The target is a protein from Selenastraceae, a family of green algae, containing a calcium/calmodulin-dependent protein kinase II association domain. Its site is a patch of helices and loops where aromatic side chains lie among charged ones.

Target sequence: MATDDLRAHLLKLQQEQLNAIGRGDYEAYAELCCGRMSCFEPEARGNLVEGLPFHETYFKHRAAGGATALLNTMSRPLVQLLGGEGDAAVGAVISYVRLVQVKDAEGKHATTATQETRVWERRRPGTGAEPWGTWINVHLHRSPA

Starting minibinder, 63 residues: MSEEMRNIIKDLIKIAKEFIKEIKERLKANEENGGDPAEEARLLRRLAEFEQTLRIYIEALRQ

The binder's first helix lies against target residues including Glu43, Thr57 and His61, while its second covers the target's Ala44, Pro53 and Phe54. All structures and outcomes here are computed by a model, not measured.

## Design 1: F19W+Q63L

F19W+Q63L ranks far lower than the start. The binder's Phe19, in the first helix, originally rests on target Glu56, Thr57 and Lys60, and its terminal Gln63 hydrogen-bonds through its backbone to target Arg45. The variant has no reliable predicted placement, and neither mutation can be singled out.

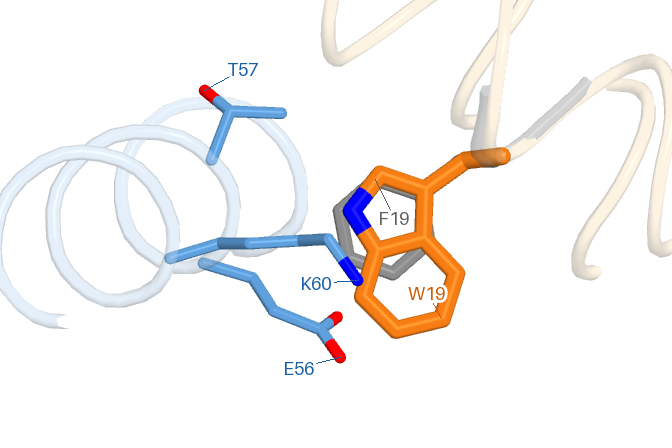
F19W near target Glu56, Thr57 and Lys60, with the old side chain gray, the new one orange and target residues blue. These views use one predicted model apiece and draw its polar contacts as dashes; the discussion ignores those that don't recur across predictions.

## Design 2: L12R+E31K+Q52R+I56V

L12R+E31K+Q52R+I56V is expected to enhance affinity and becomes the best design so far. In the first helix, Arg12 keeps leucine's contacts with target Glu43, Tyr58 and His61 and adds a salt bridge to Glu43, a plausible source of the gain. In the second, Val56 retains target Ala44 but trades Asn47 and Val49 for Phe54. Binder Arg52 grazes target Glu50, and binder Lys31 makes no lasting contact.

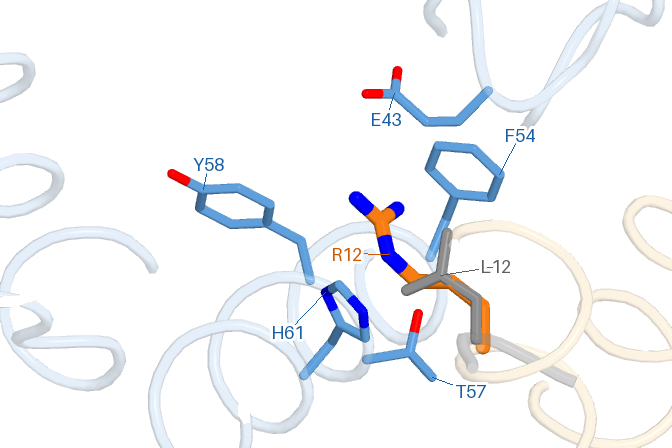
L12R among target Glu43, Tyr58 and His61.

## Design 3: E49R+V56F+Y57K+A60I

E49R+V56F+Y57K+A60I is computed to be strongly unfavorable. These second-helix positions normally cover target Ala44, Arg45, Pro53, Phe54 and Thr57, and the model cannot settle on a new arrangement. Crowding from larger side chains or burial of lysine's charge could be responsible.

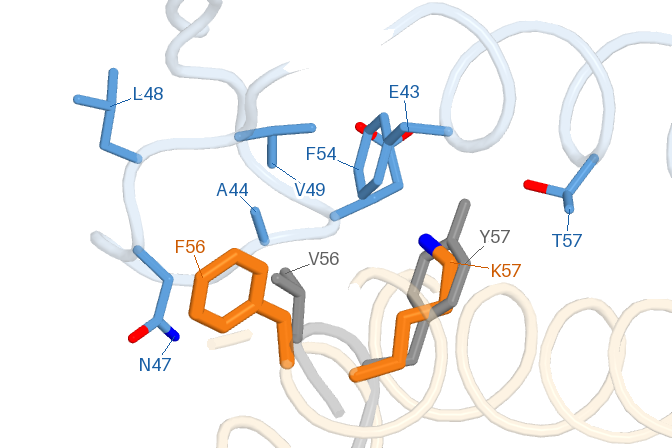
Y57K and V56F overlaid on the earlier pose, near target Ala44, Phe54 and Thr57.

## Design 4: R46K

R46K is inferior by the score. Arg46, in the binder's second helix, forms a salt bridge with target Glu56, whereas lysine finds no steady partner. The charge is unchanged, so arginine's reach or hydrogen-bonding geometry may matter here.

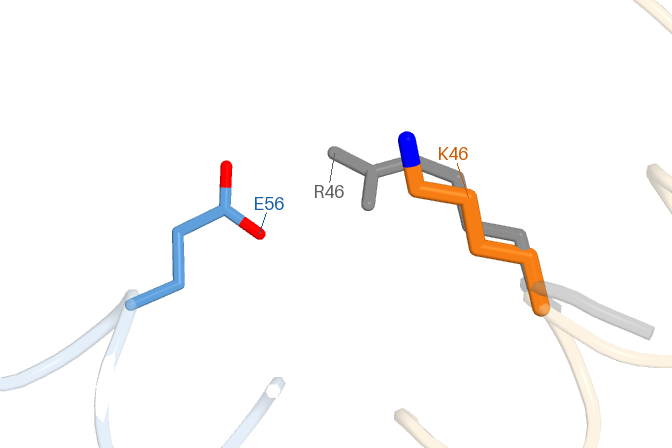
R46K beside target Glu56.

## Design 5: M1E+M5R+R12L+F19K

With M1E+M5R+R12L+F19K, the design is much less likely to bind, by the model. The mutations remove methionines lying against target Pro42, Glu43 and Arg45, the arginine paired with Glu43, and the ring beside Lys60. No dependable complex emerges to show which loss matters.

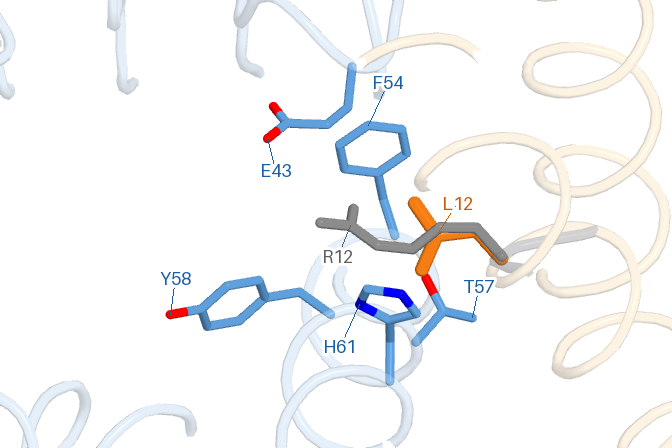
R12L overlaid on the earlier pose, near target Glu43, Tyr58 and His61.

## Design 6: F19E+Y57L

F19E+Y57L ranks higher, and both mutations carry forward. Binder Glu19 replaces aromatic packing with a salt bridge to target Lys60, despite sitting near the target's negative Glu56. Binder Leu57 still touches target Phe54 but gives up tyrosine's hydrogen bonds to the Phe54 backbone and Thr57.

Binder Arg12 leaves target Glu43 and takes over those hydrogen bonds. The smaller leucine seems to make room for it, though either mutation could supply the gain.

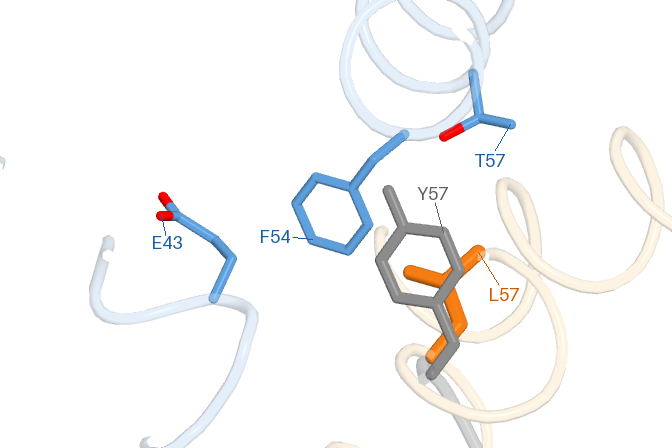
Y57L with target Glu43, Phe54 and Thr57.

## Design 7: I15N+F50Y

I15N+F50Y ranks about level and is not kept. In the first helix, Asn15 exchanges isoleucine's packing on target Thr57 and His61 for a hydrogen bond to the Thr57 backbone. In the second, Tyr50 stays on target Pro53 and hydrogen-bonds to Glu56. The new bonds may merely offset lost packing and the cost of shedding water.

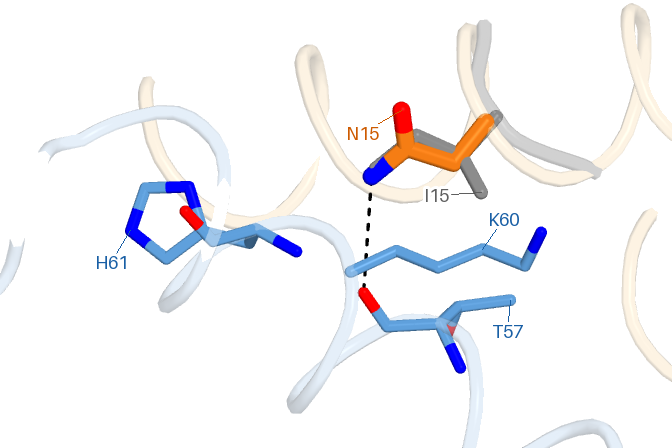
I15N beside target Thr57, Lys60 and His61.

## Design 8: E49R+R52W

E49R+R52W is expected to reduce affinity. Binder position 49 still touches target Pro53 but now brings a positive charge near target Arg36. Binder Trp52 lies more fully against target Glu50 than arginine does, so repulsion may be outweighing the added packing.

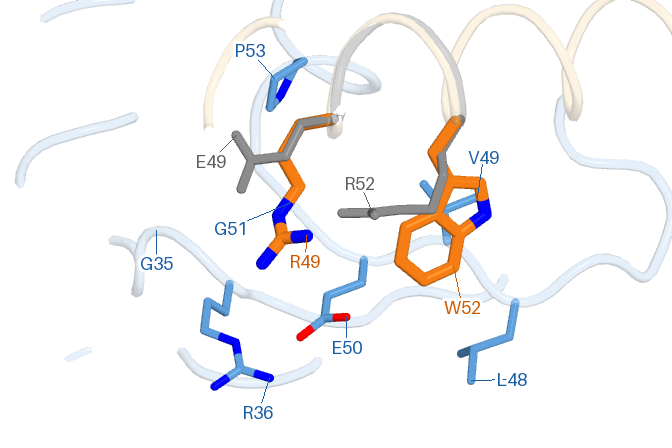
E49R and R52W near target Arg36, Glu50 and Pro53.

## Design 9: R46W

R46W is far inferior by the score. The salt bridge to target Glu56 disappears, and the binder adopts a different pose, with tryptophan against target Lys108 and His109 and hydrogen-bonded to the latter's backbone. These contacts apparently make a poor substitute for the original arrangement.

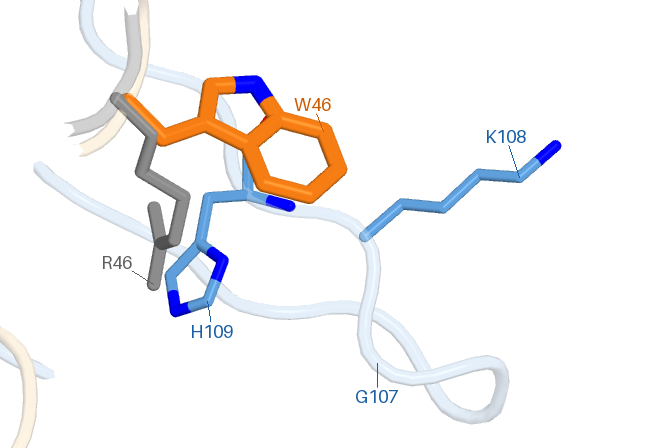
R46W near target Lys108 and His109, with the old binder overlaid on the new pose.

## Design 10: R12L

On its own, R12L ranks far lower than the best design so far. Leucine touches target Glu43, Thr57 and His61 but cannot reproduce arginine's hydrogen bonds to Thr57 and the Phe54 backbone. Binder Val56 also loses target Phe54. With the binder's Tyr57 already gone, those polar target groups may be left poorly satisfied.

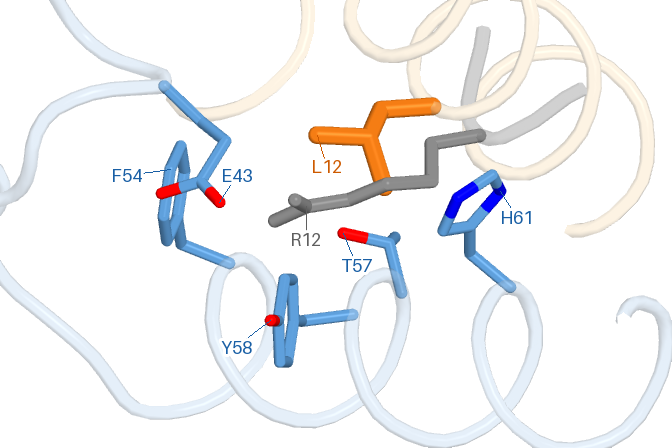
R12L among target Glu43, Phe54, Thr57 and His61.

## Design 11: R12L+F50Y

R12L+F50Y is computed to be unfavorable. Arginine's hydrogen bonds are again missing, but binder Tyr50 gains packing on target Thr57 and a hydrogen bond to Glu56. The setback is smaller than with R12L alone, suggesting partial compensation.

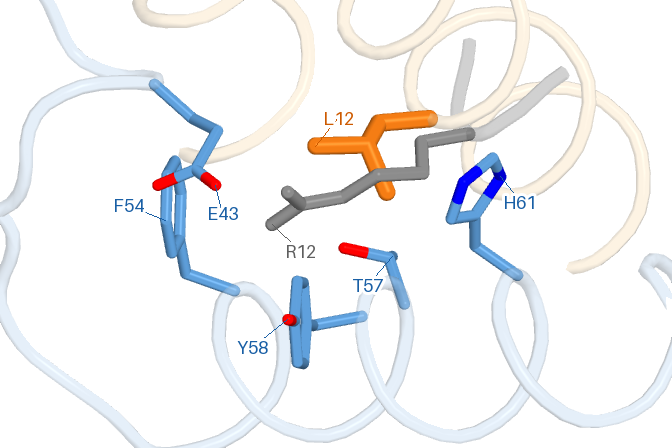
R12L with target Phe54, Thr57 and Tyr58.

## Design 12: M5V+R12Q

M5V+R12Q is expected to reduce affinity sharply. It shortens both the methionine resting on target Glu43 and the arginine reaching target Phe54 and Thr57. Lost reach is a possible cause, but the predicted placement is too uncertain to tell.

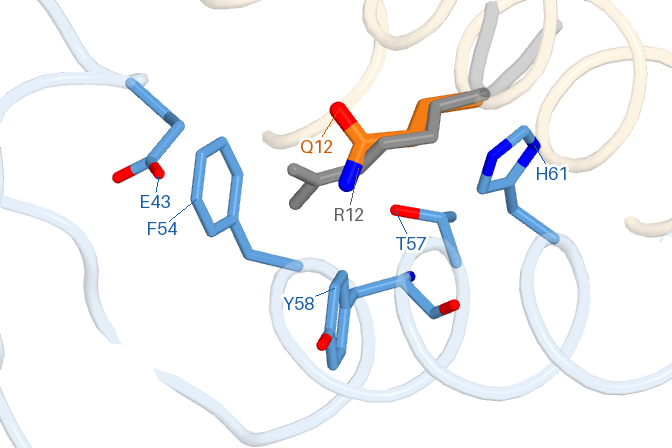
R12Q overlaid on the earlier pose, near target Phe54, Thr57 and Tyr58.

## Design 13: F50M

F50M is computed to be roughly neutral and is set aside. Methionine keeps phenylalanine's contact with target Pro53 while losing Glu56, which suggests that a flexible hydrophobic chain covers the proline adequately.

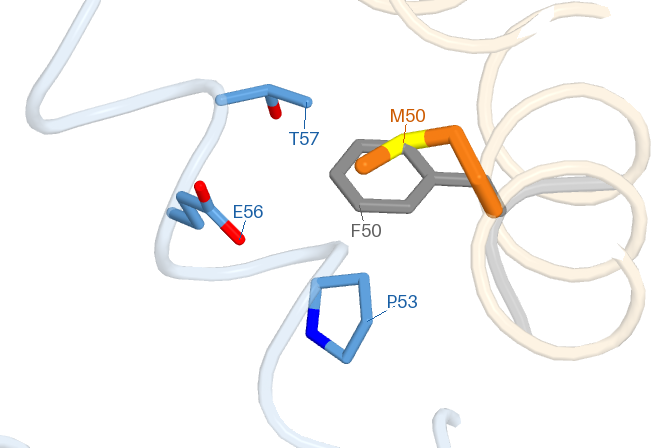
F50M beside target Pro53, Glu56 and Thr57.

## Design 14: F50W

F50W is superior by the score and becomes the best design so far. The larger ring keeps target Pro53 and Glu56 and extends to Thr57. That broader coverage appears to outweigh the loss of binder Arg46's salt bridge to target Glu56 and binder Val56's contact with target Ala44.

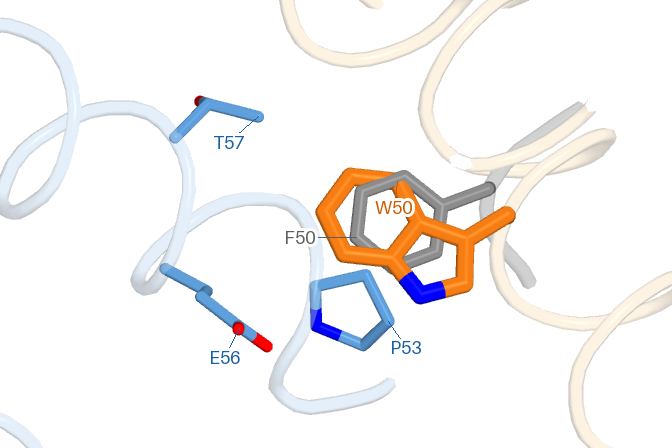
F50W with target Pro53, Glu56 and Thr57.

## Design 15: I8L+Q63W

I8L+Q63W ranks lower. In the first helix, Leu8 touches target His61 just as isoleucine does. At the binder's end, Trp63 lies on target Arg45 and Gly46, but the backbone hydrogen bond to Arg45 is gone, perhaps a poor trade.

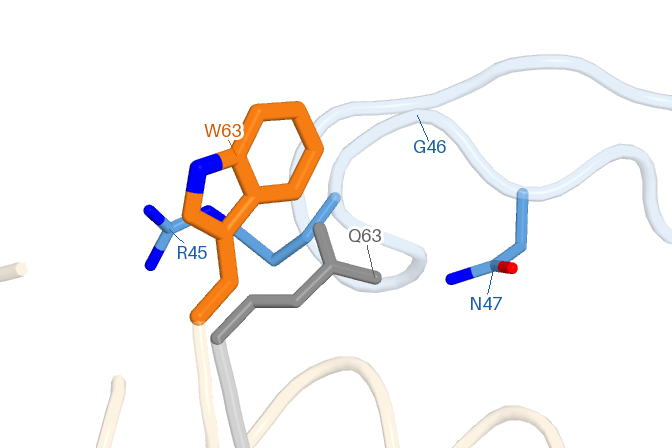
Q63W near target Arg45, Gly46 and Asn47.

## Design 16: E49L+T53V

By the model, E49L+T53V is much less likely to bind. Binder Glu49 only brushes target Pro53, whereas binder Thr53 sits against Pro53 and Phe54 and hydrogen-bonds to the latter's backbone. Valine has threonine's shape without its hydroxyl, making that bond a suspect, though the paired mutations yield no trustworthy structure to check.

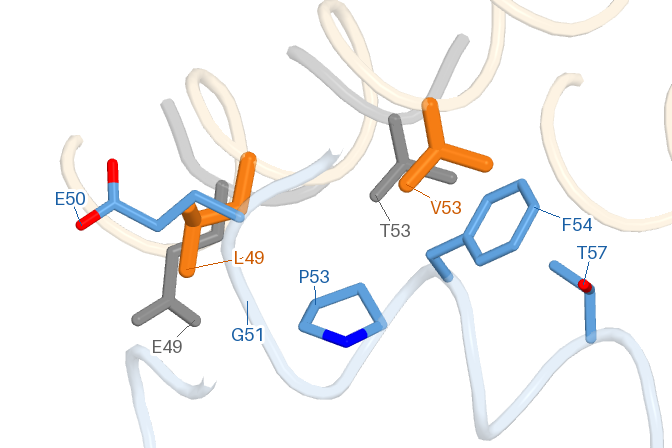
T53V and E49L near target Pro53 and Phe54.

## Design 17: A60S

A60S is computed to be unfavorable. Near the end of the second helix, serine keeps alanine's packing on target Ala44 and Arg45 and gains hydrogen bonds to the Glu43 and Ala44 backbone. The binder's backbone bond to Arg45 disappears, however, and burying a hydroxyl may cost more than it returns.

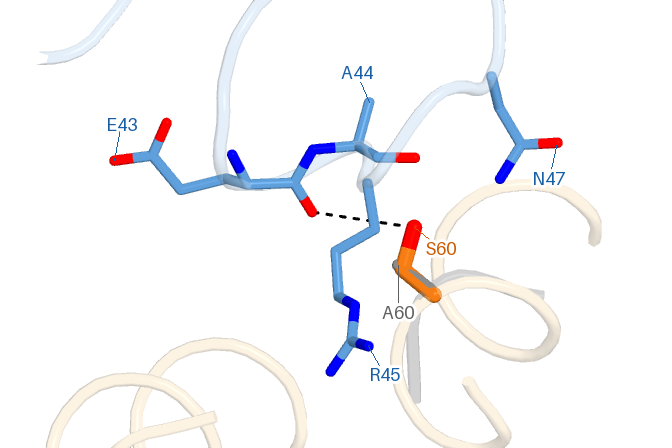
A60S beside target Glu43, Ala44 and Arg45.

## Design 18: I8L+R12L

I8L+R12L scores about the same as the best design so far and is not adopted. Arginine's hydrogen bonds vanish, but both leucines lie against target Glu43 and His61. Binder Met5 and Ile9 gain target Pro42 and Arg45, respectively, and binder Arg46 regains its salt bridge. With the binder's Trp50 also present, these contacts may make up for the arginine.

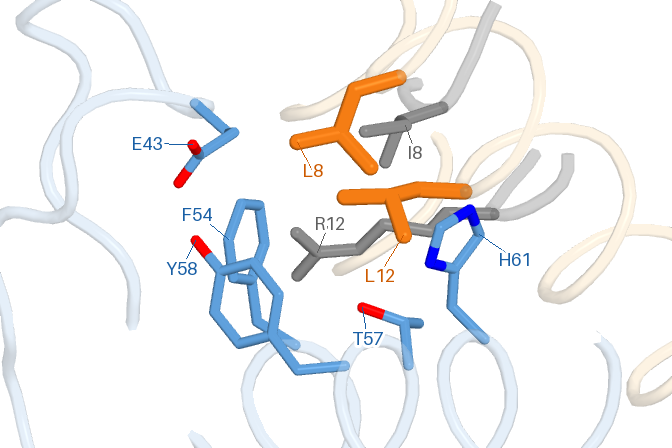
R12L and I8L among target Glu43, Tyr58 and His61.

## Design 19: I8F+E59A

I8F+E59A is expected to enhance affinity, and both mutations stay. Binder Phe8 reaches beyond target His61 to Glu43 and Tyr58, while Ala59, in the second helix, nearly lets go of target Asn47. Binder Glu19 adds packing on target Lys60, and binder Asp11 loses a hydrogen bond to His61. Wider aromatic contact is a plausible explanation, although removing glutamate could also contribute.

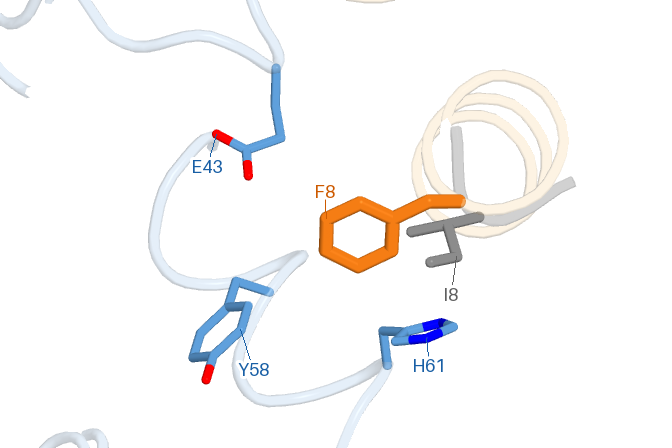
I8F with target Glu43, Tyr58 and His61.

## What the target wants

Design 19 is the best overall, ranking far higher than the start with a confidently predicted interface. It carries I8F+L12R+F19E+E31K+F50W+Q52R+I56V+Y57L+E59A.

Final sequence: MSEEMRNFIKDRIKIAKEEIKEIKERLKANKENGGDPAEEARLLRRLAEWERTLRVLIAALRQ

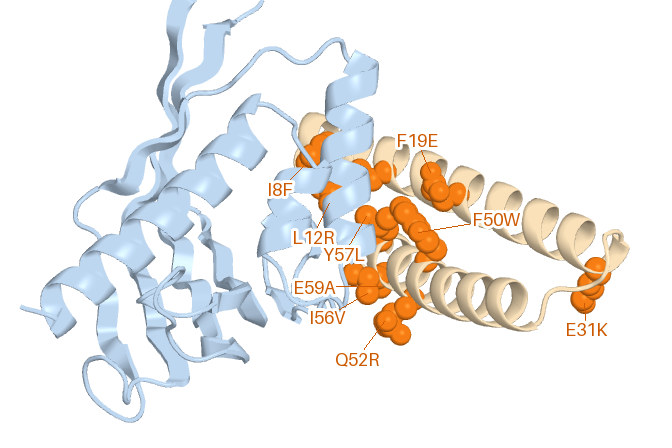
The final complex, with the target pale blue, the binder pale orange and side chains that differ from the start as orange spheres.

On the binder's first helix, the predictions favor Arg12 hydrogen-bonding to target Thr57 and the Phe54 backbone, although leucine can match it when the surrounding residues change. They also favor designs with an aromatic Phe8 against target Tyr58 and His61 and an acidic Glu19 facing target Lys60, neither tested alone.

On the second helix, the clearest preference is a broad Trp50 ring across target Pro53, Glu56 and Thr57. The best design surrounds target Phe54 with the binder's small, polar Thr53 and hydrophobic Val56 and Leu57, while the binder's Ala60 and Gln63 meet target Arg45.

The predictions argue against serine at binder position 60 and, before Trp50 is introduced, lysine or tryptophan at 46. Combined mutations give more tentative warnings against positive charge at 49, losing the hydroxyl at 53 and bulky hydrophobic residues at 63.